# Mutations in a minibinder against UreE

The target is the urease accessory protein UreE from Flavobacteriaceae.

Target sequence: MIITQAIRNCLPQEVEKQIDYLFIAWYQTSKRIQRLTTADGQAIAIRFLGKNQRLTEGDILYEDESKAIMVSILPCEALVVATDHWIQLSWLAYEIGNKHVPLFVEGTCLYMPYERPMQDWLTSKGYAPKVEQKKLSNPLNANVDYEQHKKISFKLPQGGLVLKI

Starting minibinder sequence: SNPGEPSVSIFLARDKKTGEKFAVVVVKGKDGNRAVLLKSMEQDLKLEKMMSVKYDEKTDEELVKEFLDSLTDDEFDIEKLN

The predicted pose of the binder on its target:
Amino acid sequence: MIITQAIRNCLPQEVEKQIDYLFIAWYQTSKRIQRLTTADGQAIAIRFLGKNQRLTEGDILYEDESKAIMVSILPCEALVVATDHWIQLSWLAYEIGNKHVPLFVEGTCLYMPYERPMQDWLTSKGYAPKVEQKKLSNPLNANVDYEQHKKISFKLPQGGLVLKI
Amino acid sequence: SNPGEPSVSIFLARDKKTGEKFAVVVVKGKDGNRAVLLKSMEQDLKLEKMMSVKYDEKTDEELVKEFLDSLTDDEFDIEKLN
């Protein structure tokens, strides 16, 4: 099944049909060409041609008489920072954006994917970062390239993979 | 824009069609890199969008206009507040 655009966006309770979810990581939302599989096993080929086209939480990608396919962003481990001062928050967003870190916003909070160096850096600056499980669905920085998110890298010596934990 | 002293420029942007007001904040670091941030005036402290900008010769006002143009076709009245 080839998908070139979403049909509409809605909440799950607004769909009166059975929902086959397409679960994706936050870093897959901006990949214009990719192959995915729905929860029910339906193969999906994403082929977005629009410059700013992305997958969004609640997007309906396909619908017939019996079912709808809906995008759901998987929660991940995230760093959360808030300040009482919007100018201070703006400086923080500037500094993090300069590091090419994907930023997300909800209310007065900045969210980013968990990385220990970022936690340490925020702490050293006097912020009190927290760790939460969060759907990173509201991007703040419009021009950040989402690279493949790696949890663990393994390589062996002399032409193999080295196990790194 | 010049590298040098860090600065914050704050603009009021009023949508001519809707009358809605936004603050647009330009933050500039020592290396001349900037961030342009859209903040809702009607929802206190809400950041809505940001654009990171490498050092270039455009003024802060020119960047604000380009940023708003990238988000909507609406026209704005723009006033620097500081």

All structures and effects on binding described here are computed, and none has been tested by experiment.

Round 1. The binder mutations are glycine 29 to serine, lysine 39 to arginine and leucine 45 to arginine. The Gly29 backbone hydrogen-bonds to target Tyr94, while Lys39 and Leu45 lie against target Trp86, with Leu45 also reaching Thr108. Predicted binding is much weaker, and the starting design remains the running best. The variant has no reliable placement on the target. Arg45 may bring an unwelcome charge to a hydrophobic contact.

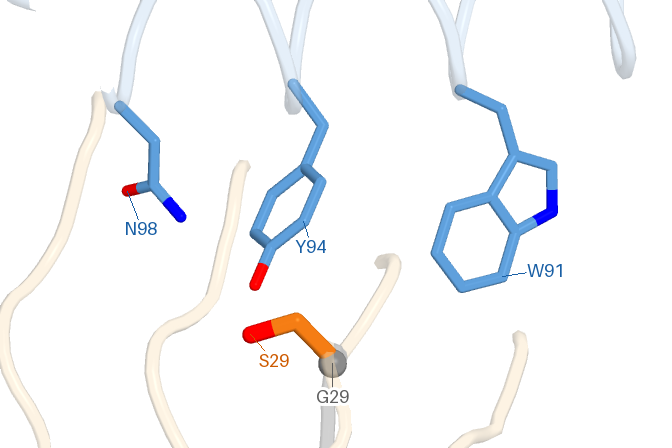
Glycine 29 to serine, overlaid on the earlier pose near Trp91, Tyr94 and Asn98, with the old side chain gray, the new one orange and target residues blue. The close-ups each come from a single predicted structure, whose polar contacts are dashed; a bond that most other predictions lack is treated as absent in the text.

Round 2. Serine 7 changes to phenylalanine, valine 8 to alanine and lysine 39 to arginine. Ser7 grazes target Trp91, Val8 rests against it, and Lys39 contacts target Trp86. Predicted binding is reduced, and the mutations are dropped. Arg39 keeps its contact and adds hydrogen bonds to the target's Trp86 backbone and Ser90. Phe7 remains marginal, and Ala8 loses steady contact. The lost hydrophobic packing on Trp91 may outweigh the new hydrogen bonds.

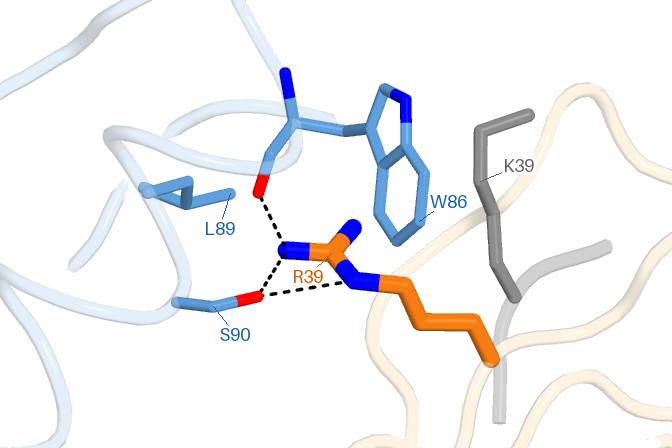
Lysine 39 to arginine, with target Trp86, Leu89 and Ser90.

Round 3. The mutations are leucine 37 to asparagine, lysine 49 to methionine and methionine 50 to lysine. Leu37 covers target Ser90, and Lys49 hydrogen-bonds to the backbone of target Pro139. Met50, in the fourth strand, packs against target Ala93 and Leu140 and pairs its backbone with Leu140 and Ala142. Predicted affinity falls sharply, so the running best stands. The binding position is uncertain. Methionine cannot make lysine's side-chain hydrogen bond, and Lys50 probably suits its nonpolar neighbors poorly.

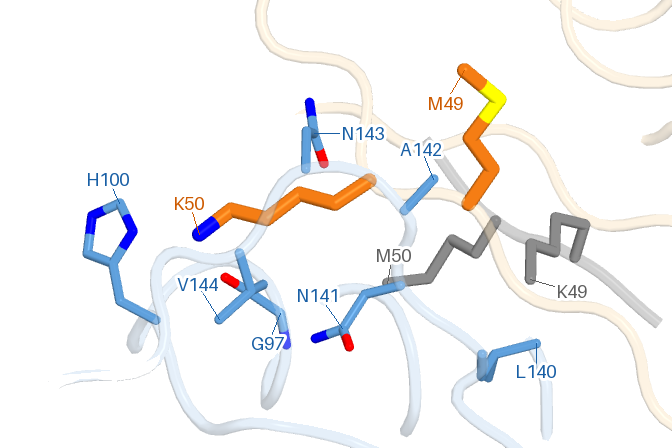
Methionine 50 to lysine and lysine 49 to methionine, overlaid on the earlier pose near target Gly97, Leu140 and Ala142.

Round 4. This round combines lysine 28 to arginine, leucine 37 to asparagine and lysine 49 to tyrosine. Lys28 brushes target Trp91, Leu37 sits over target Ser90, and Lys49 bonds to the target's Pro139 backbone. The variant ranks far lower and is set aside. No dependable complex emerges. As in round 3, a polar residue at 37 accompanies the loss of Lys49, and either could be responsible.

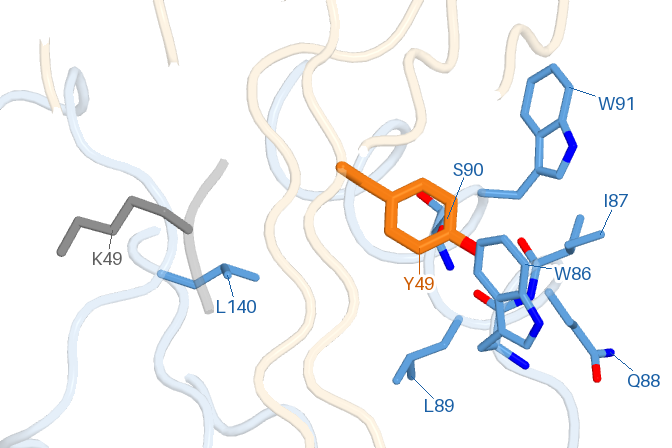
Lysine 49 to tyrosine, overlaid on the earlier pose with target Leu89, Ser90 and Leu140.

Round 5. Glycine 29 becomes aspartate, lysine 39 becomes leucine and methionine 51 becomes proline. The original residues respectively make a backbone hydrogen bond to target Tyr94, contact Trp86 and skim Asn143. The combination is computed to be strongly unfavorable and is discarded. Its placement is unresolved. Proline lacks a backbone NH and may distort the fourth strand beside Met50.

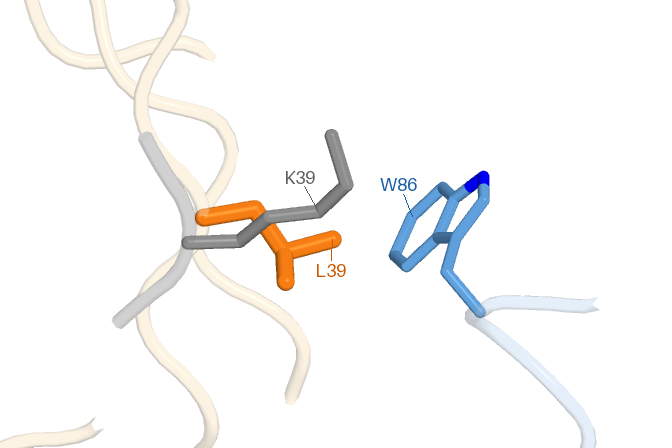
Lysine 39 to leucine, overlaid on the earlier pose beside target Trp86.

Round 6. Three fourth-strand residues change: leucine 47 to valine, glutamate 48 to glycine and methionine 50 to arginine. Leu47 contacts target Leu89 and Leu140, Glu48 lightly touches Leu140, and Met50 lies against Ala93 and Leu140. Predicted binding is greatly reduced, leaving the running best in place. The model settles on no clear pose. A positive charge again replaces nonpolar Met50, and glycine may loosen the strand.

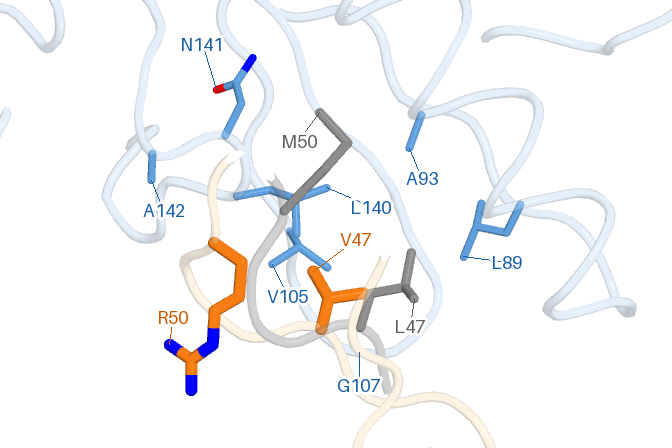
Methionine 50 to arginine and leucine 47 to valine, overlaid on the earlier pose near target Leu89, Ala93 and Leu140.

Round 7. The mutations are isoleucine 10 to tyrosine, valine 27 to alanine and leucine 37 to tyrosine. These residues, on three different strands, face the target's helical surface: Ile10 meets Trp86, Val27 meets Ser90, Trp91 and Tyr94, and Leu37 meets Ser90. Predicted affinity drops steeply, and none is kept. The new contacts cannot be assigned. Two bulky rings and a shortened central side chain plausibly spoil the fit between sheet and helix.

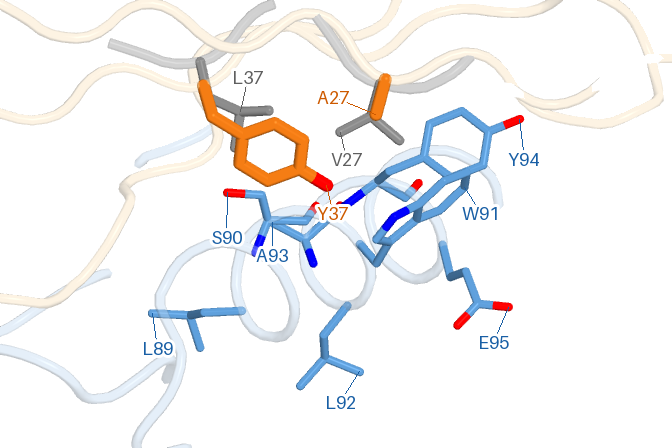
Valine 27 to alanine and leucine 37 to tyrosine, overlaid on the earlier pose near target Ser90, Trp91 and Tyr94.

Round 8. Serine 7 changes to glutamate, valine 8 to proline and leucine 37 to tyrosine. Ser7 lies at the edge of target Trp91, Val8 packs against that ring, and Leu37 contacts target Ser90. This design ranks well below the running best and is dropped. It lacks a credible docked position. Proline may disrupt the first strand, and tyrosine may be too large at 37.

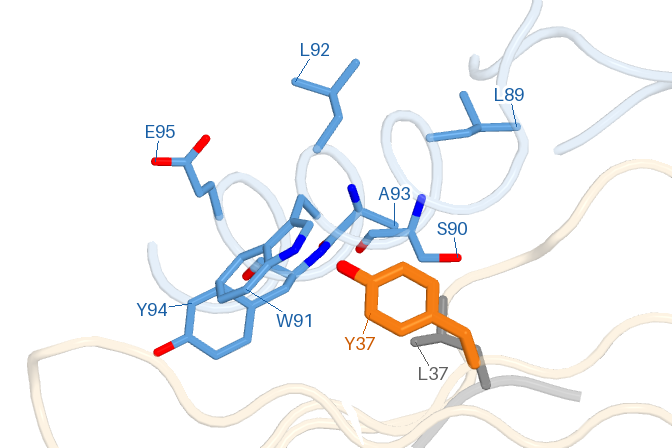
Leucine 37 to tyrosine, overlaid on the earlier pose near target Ser90, Ala93 and Tyr94.

Round 9. The round pairs valine 27 to leucine with aspartate 44 to lysine and leucine 47 to alanine. Val27 contacts target Ser90, Trp91 and Tyr94, Leu47 contacts target Leu89 and Leu140, and the loop residue Asp44 has no steady partner. Predicted binding is far weaker, and the running best is retained. The pose is undetermined. Leu27 could crowd the helix, while Ala47 offers little hydrophobic surface.

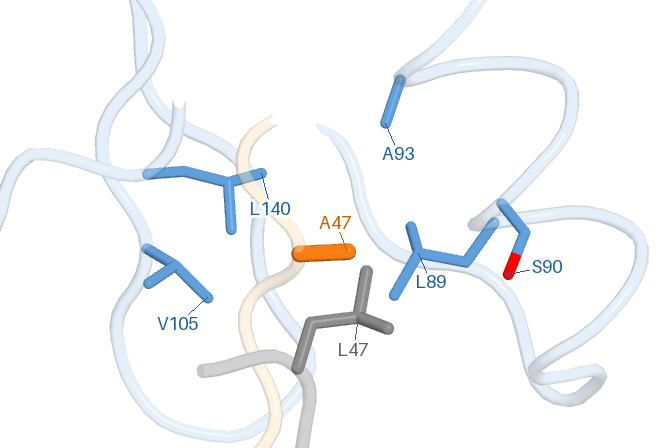
Leucine 47 to alanine, overlaid on the earlier pose near target Leu89, Val105 and Leu140.

Round 10. Leucine 37 changes to valine, leucine 47 to valine and serine 52 to glycine. The leucines cover target Ser90 and the Leu89 and Leu140 pair, respectively, and the Ser52 backbone hydrogen-bonds to target Asn143. The set is computed to be highly unfavorable and is not adopted. No trustworthy placement results. Both valines preserve nonpolar character, so altered shape or the flexibility of Gly52 may be the cause.

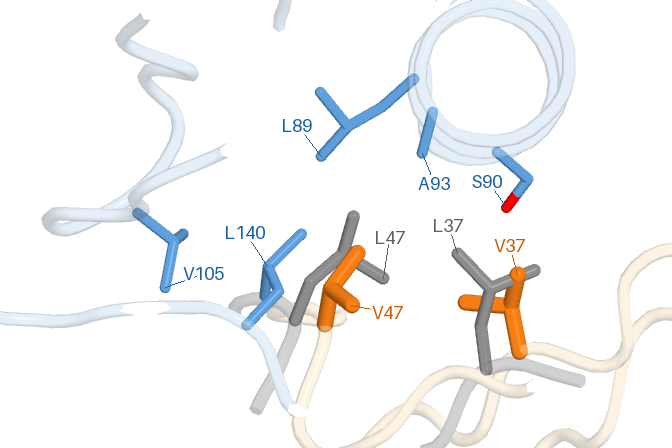
Leucine 47 to valine and leucine 37 to valine, with target Leu89, Ser90 and Leu140.

Round 11. The mutations are arginine 34 to tyrosine, alanine 35 to valine and methionine 51 to phenylalanine. Arg34 grazes target Tyr94, Ala35 sits against it, and Met51 brushes target Asn143. Predicted affinity falls substantially, and the variant is rejected. Its interface is undefined. The space beside Tyr94 may be too tight for valine, though the mutations cannot be judged separately.

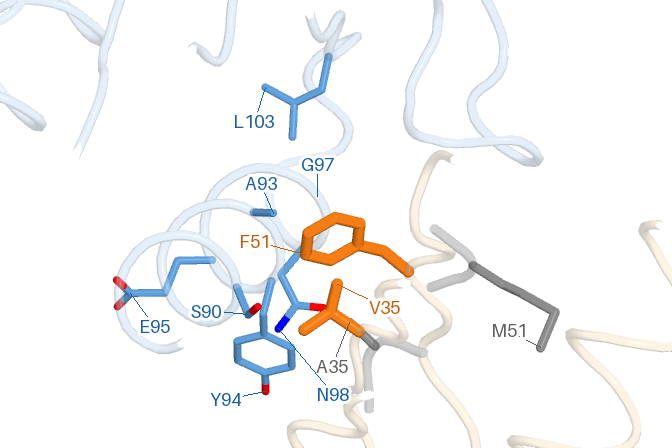
Methionine 51 to phenylalanine and alanine 35 to valine, overlaid on the earlier pose near target Tyr94, Gly97 and Asn98.

Round 12. Arginine 34 becomes lysine, leucine 37 becomes glutamine and serine 52 becomes alanine. Arg34 is peripheral to target Tyr94, Leu37 rests on target Ser90, and Ser52 bonds through its backbone to target Asn143. Predicted binding is markedly reduced, so the starting design carries on. The model cannot position the variant reliably. Since the other mutations are conservative, burial of polar Gln37 is a plausible explanation.

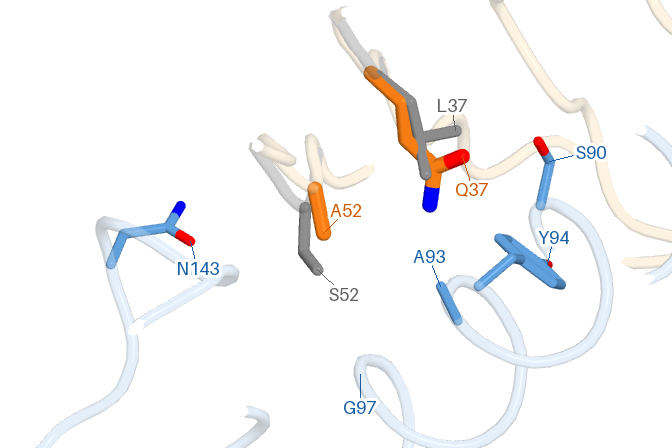
Leucine 37 to glutamine and serine 52 to alanine, overlaid on the earlier pose near target Ser90, Gly97 and Asn143.

Round 13. Leucine enters at three sites: proline 6 to leucine, arginine 34 to leucine and lysine 46 to leucine. Pro6, in a loop, packs against target Trp91, while Arg34 and Lys46 only skim target Tyr94 and Gly107, respectively. The design ranks much lower and is discarded. It has no well-defined pose, and these mostly peripheral contacts do not explain the result.

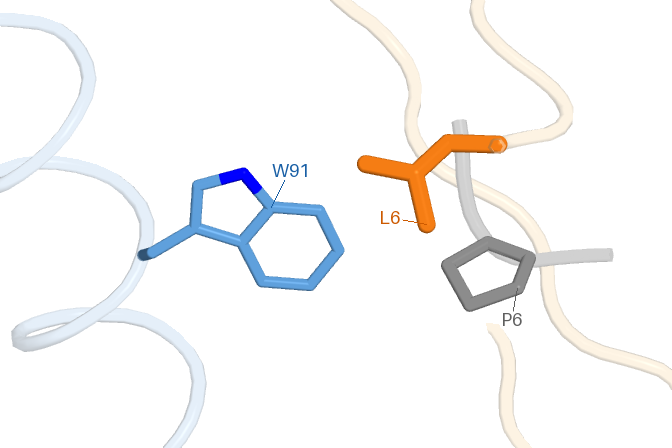
Proline 6 to leucine, overlaid on the earlier pose beside target Trp91.

Round 14. The mutations are proline 3 to lysine, lysine 39 to phenylalanine and methionine 51 to phenylalanine. Pro3 has no steady target contact, Lys39 lies against target Trp86, and Met51 grazes target Asn143. Predicted binding is greatly improved, and this design becomes the running best. Phe39 packs against Trp86, Phe51 engages target Ala142 and Asn143, and Lys3 still has no steady partner. Binder Ala23, Val25 and Asn33 gain contacts with target Trp86, Ile87 and Tyr94, respectively. An aromatic ring probably complements the tryptophan, and Phe51 may secure the strand's end. Neither can take sole credit, and round 11 shows that Phe51 does not ensure a predicted gain.

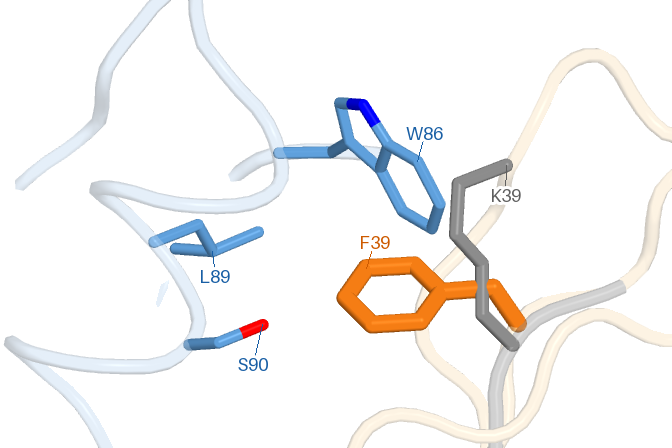
Lysine 39 to phenylalanine, with target Trp86, Leu89 and Ser90.

Round 15. In the round 14 design, leucine 47 changes to alanine, methionine 50 to proline and aspartate 60 to glutamate. Leu47 contacts target Leu89 and Leu140, Met50 packs against target Ala93 and Leu140 while pairing with the target backbone, and the helix residue Asp60 has no steady contact. Predicted affinity falls heavily, and the running best holds. The pose becomes uncertain. Pro50 cannot donate a backbone hydrogen bond, which probably undermines the pairing, and both shorter side chains may leave gaps.

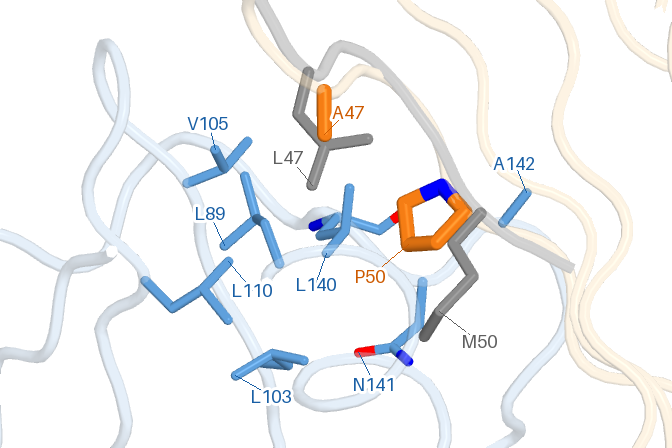
Methionine 50 to proline and leucine 47 to alanine, overlaid on the earlier pose near target Leu89, Leu140 and Ala142.

Round 16. Proline 6 changes to glutamate, leucine 47 to proline and glutamate 48 to methionine. In the running best, Pro6 only brushes target Trp91, Leu47 contacts target Leu89 and Leu140, and Glu48 skims target Val105 and Leu140. Predicted binding is stronger, and all three mutations are carried forward. Glu6 packs against Trp91, Pro47 meets Leu89 and Val105, and Met48 lightly touches target Pro139 and Leu140. Binder Val27 picks up packing on target Ser90, as does Phe39 on Leu89. Proline's ring may fit this patch in a way that alanine and valine do not, but no variant isolates its effect.

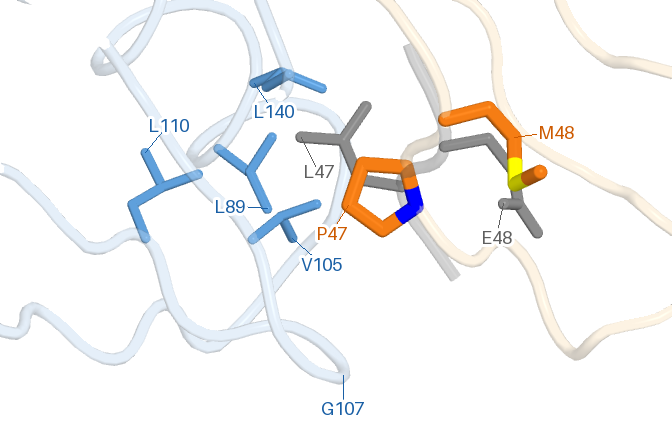
Leucine 47 to proline and glutamate 48 to methionine, with target Leu89, Val105 and Leu140.

The round 16 design is the best overall, with a confidently modeled interface and much stronger predicted binding than the start. It carries Lys3, Glu6, Phe39, Pro47, Met48 and Phe51.

Final sequence: SNKGEESVSIFLARDKKTGEKFAVVVVKGKDGNRAVLLFSMEQDLKPMKMFSVKYDEKTDEELVKEFLDSLTDDEFDIEKLN

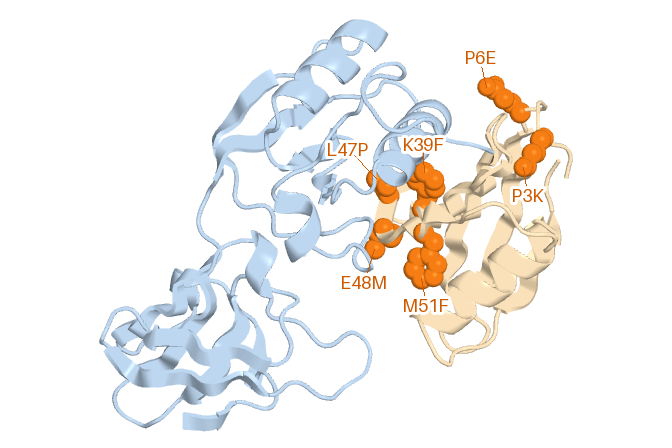
The final complex, with the target pale blue, the binder pale orange and side chains that differ from the start as orange spheres.

The predictions favor a largely nonpolar sheet laid over the target's helical surface from Trp86 to Tyr94. On the binder, Ile10, Ala23, Val25, Leu45 and an aromatic residue at 39 gather around target Trp86. Val8 and Glu6 cover Trp91, Val27 spans Ser90, Trp91 and Tyr94, and small Ala35 lies against Tyr94, which also hydrogen-bonds to binder Asp31. Leucine is favored at 37, over target Ser90, since every design replacing it ranks far lower.

Along the fourth strand, the predictions favor Pro47 against target Leu89 and Val105, and Phe51 against target Asn143. They also favor methionine at 50, with its side chain on target Ala93 and Leu140 and its backbone paired with Leu140. Changes to avoid are charge or proline at 50, polar or bulky residues at 37, resizing Val27, and alanine or proline at 8. Because every round changes several residues together, these preferences remain inferences.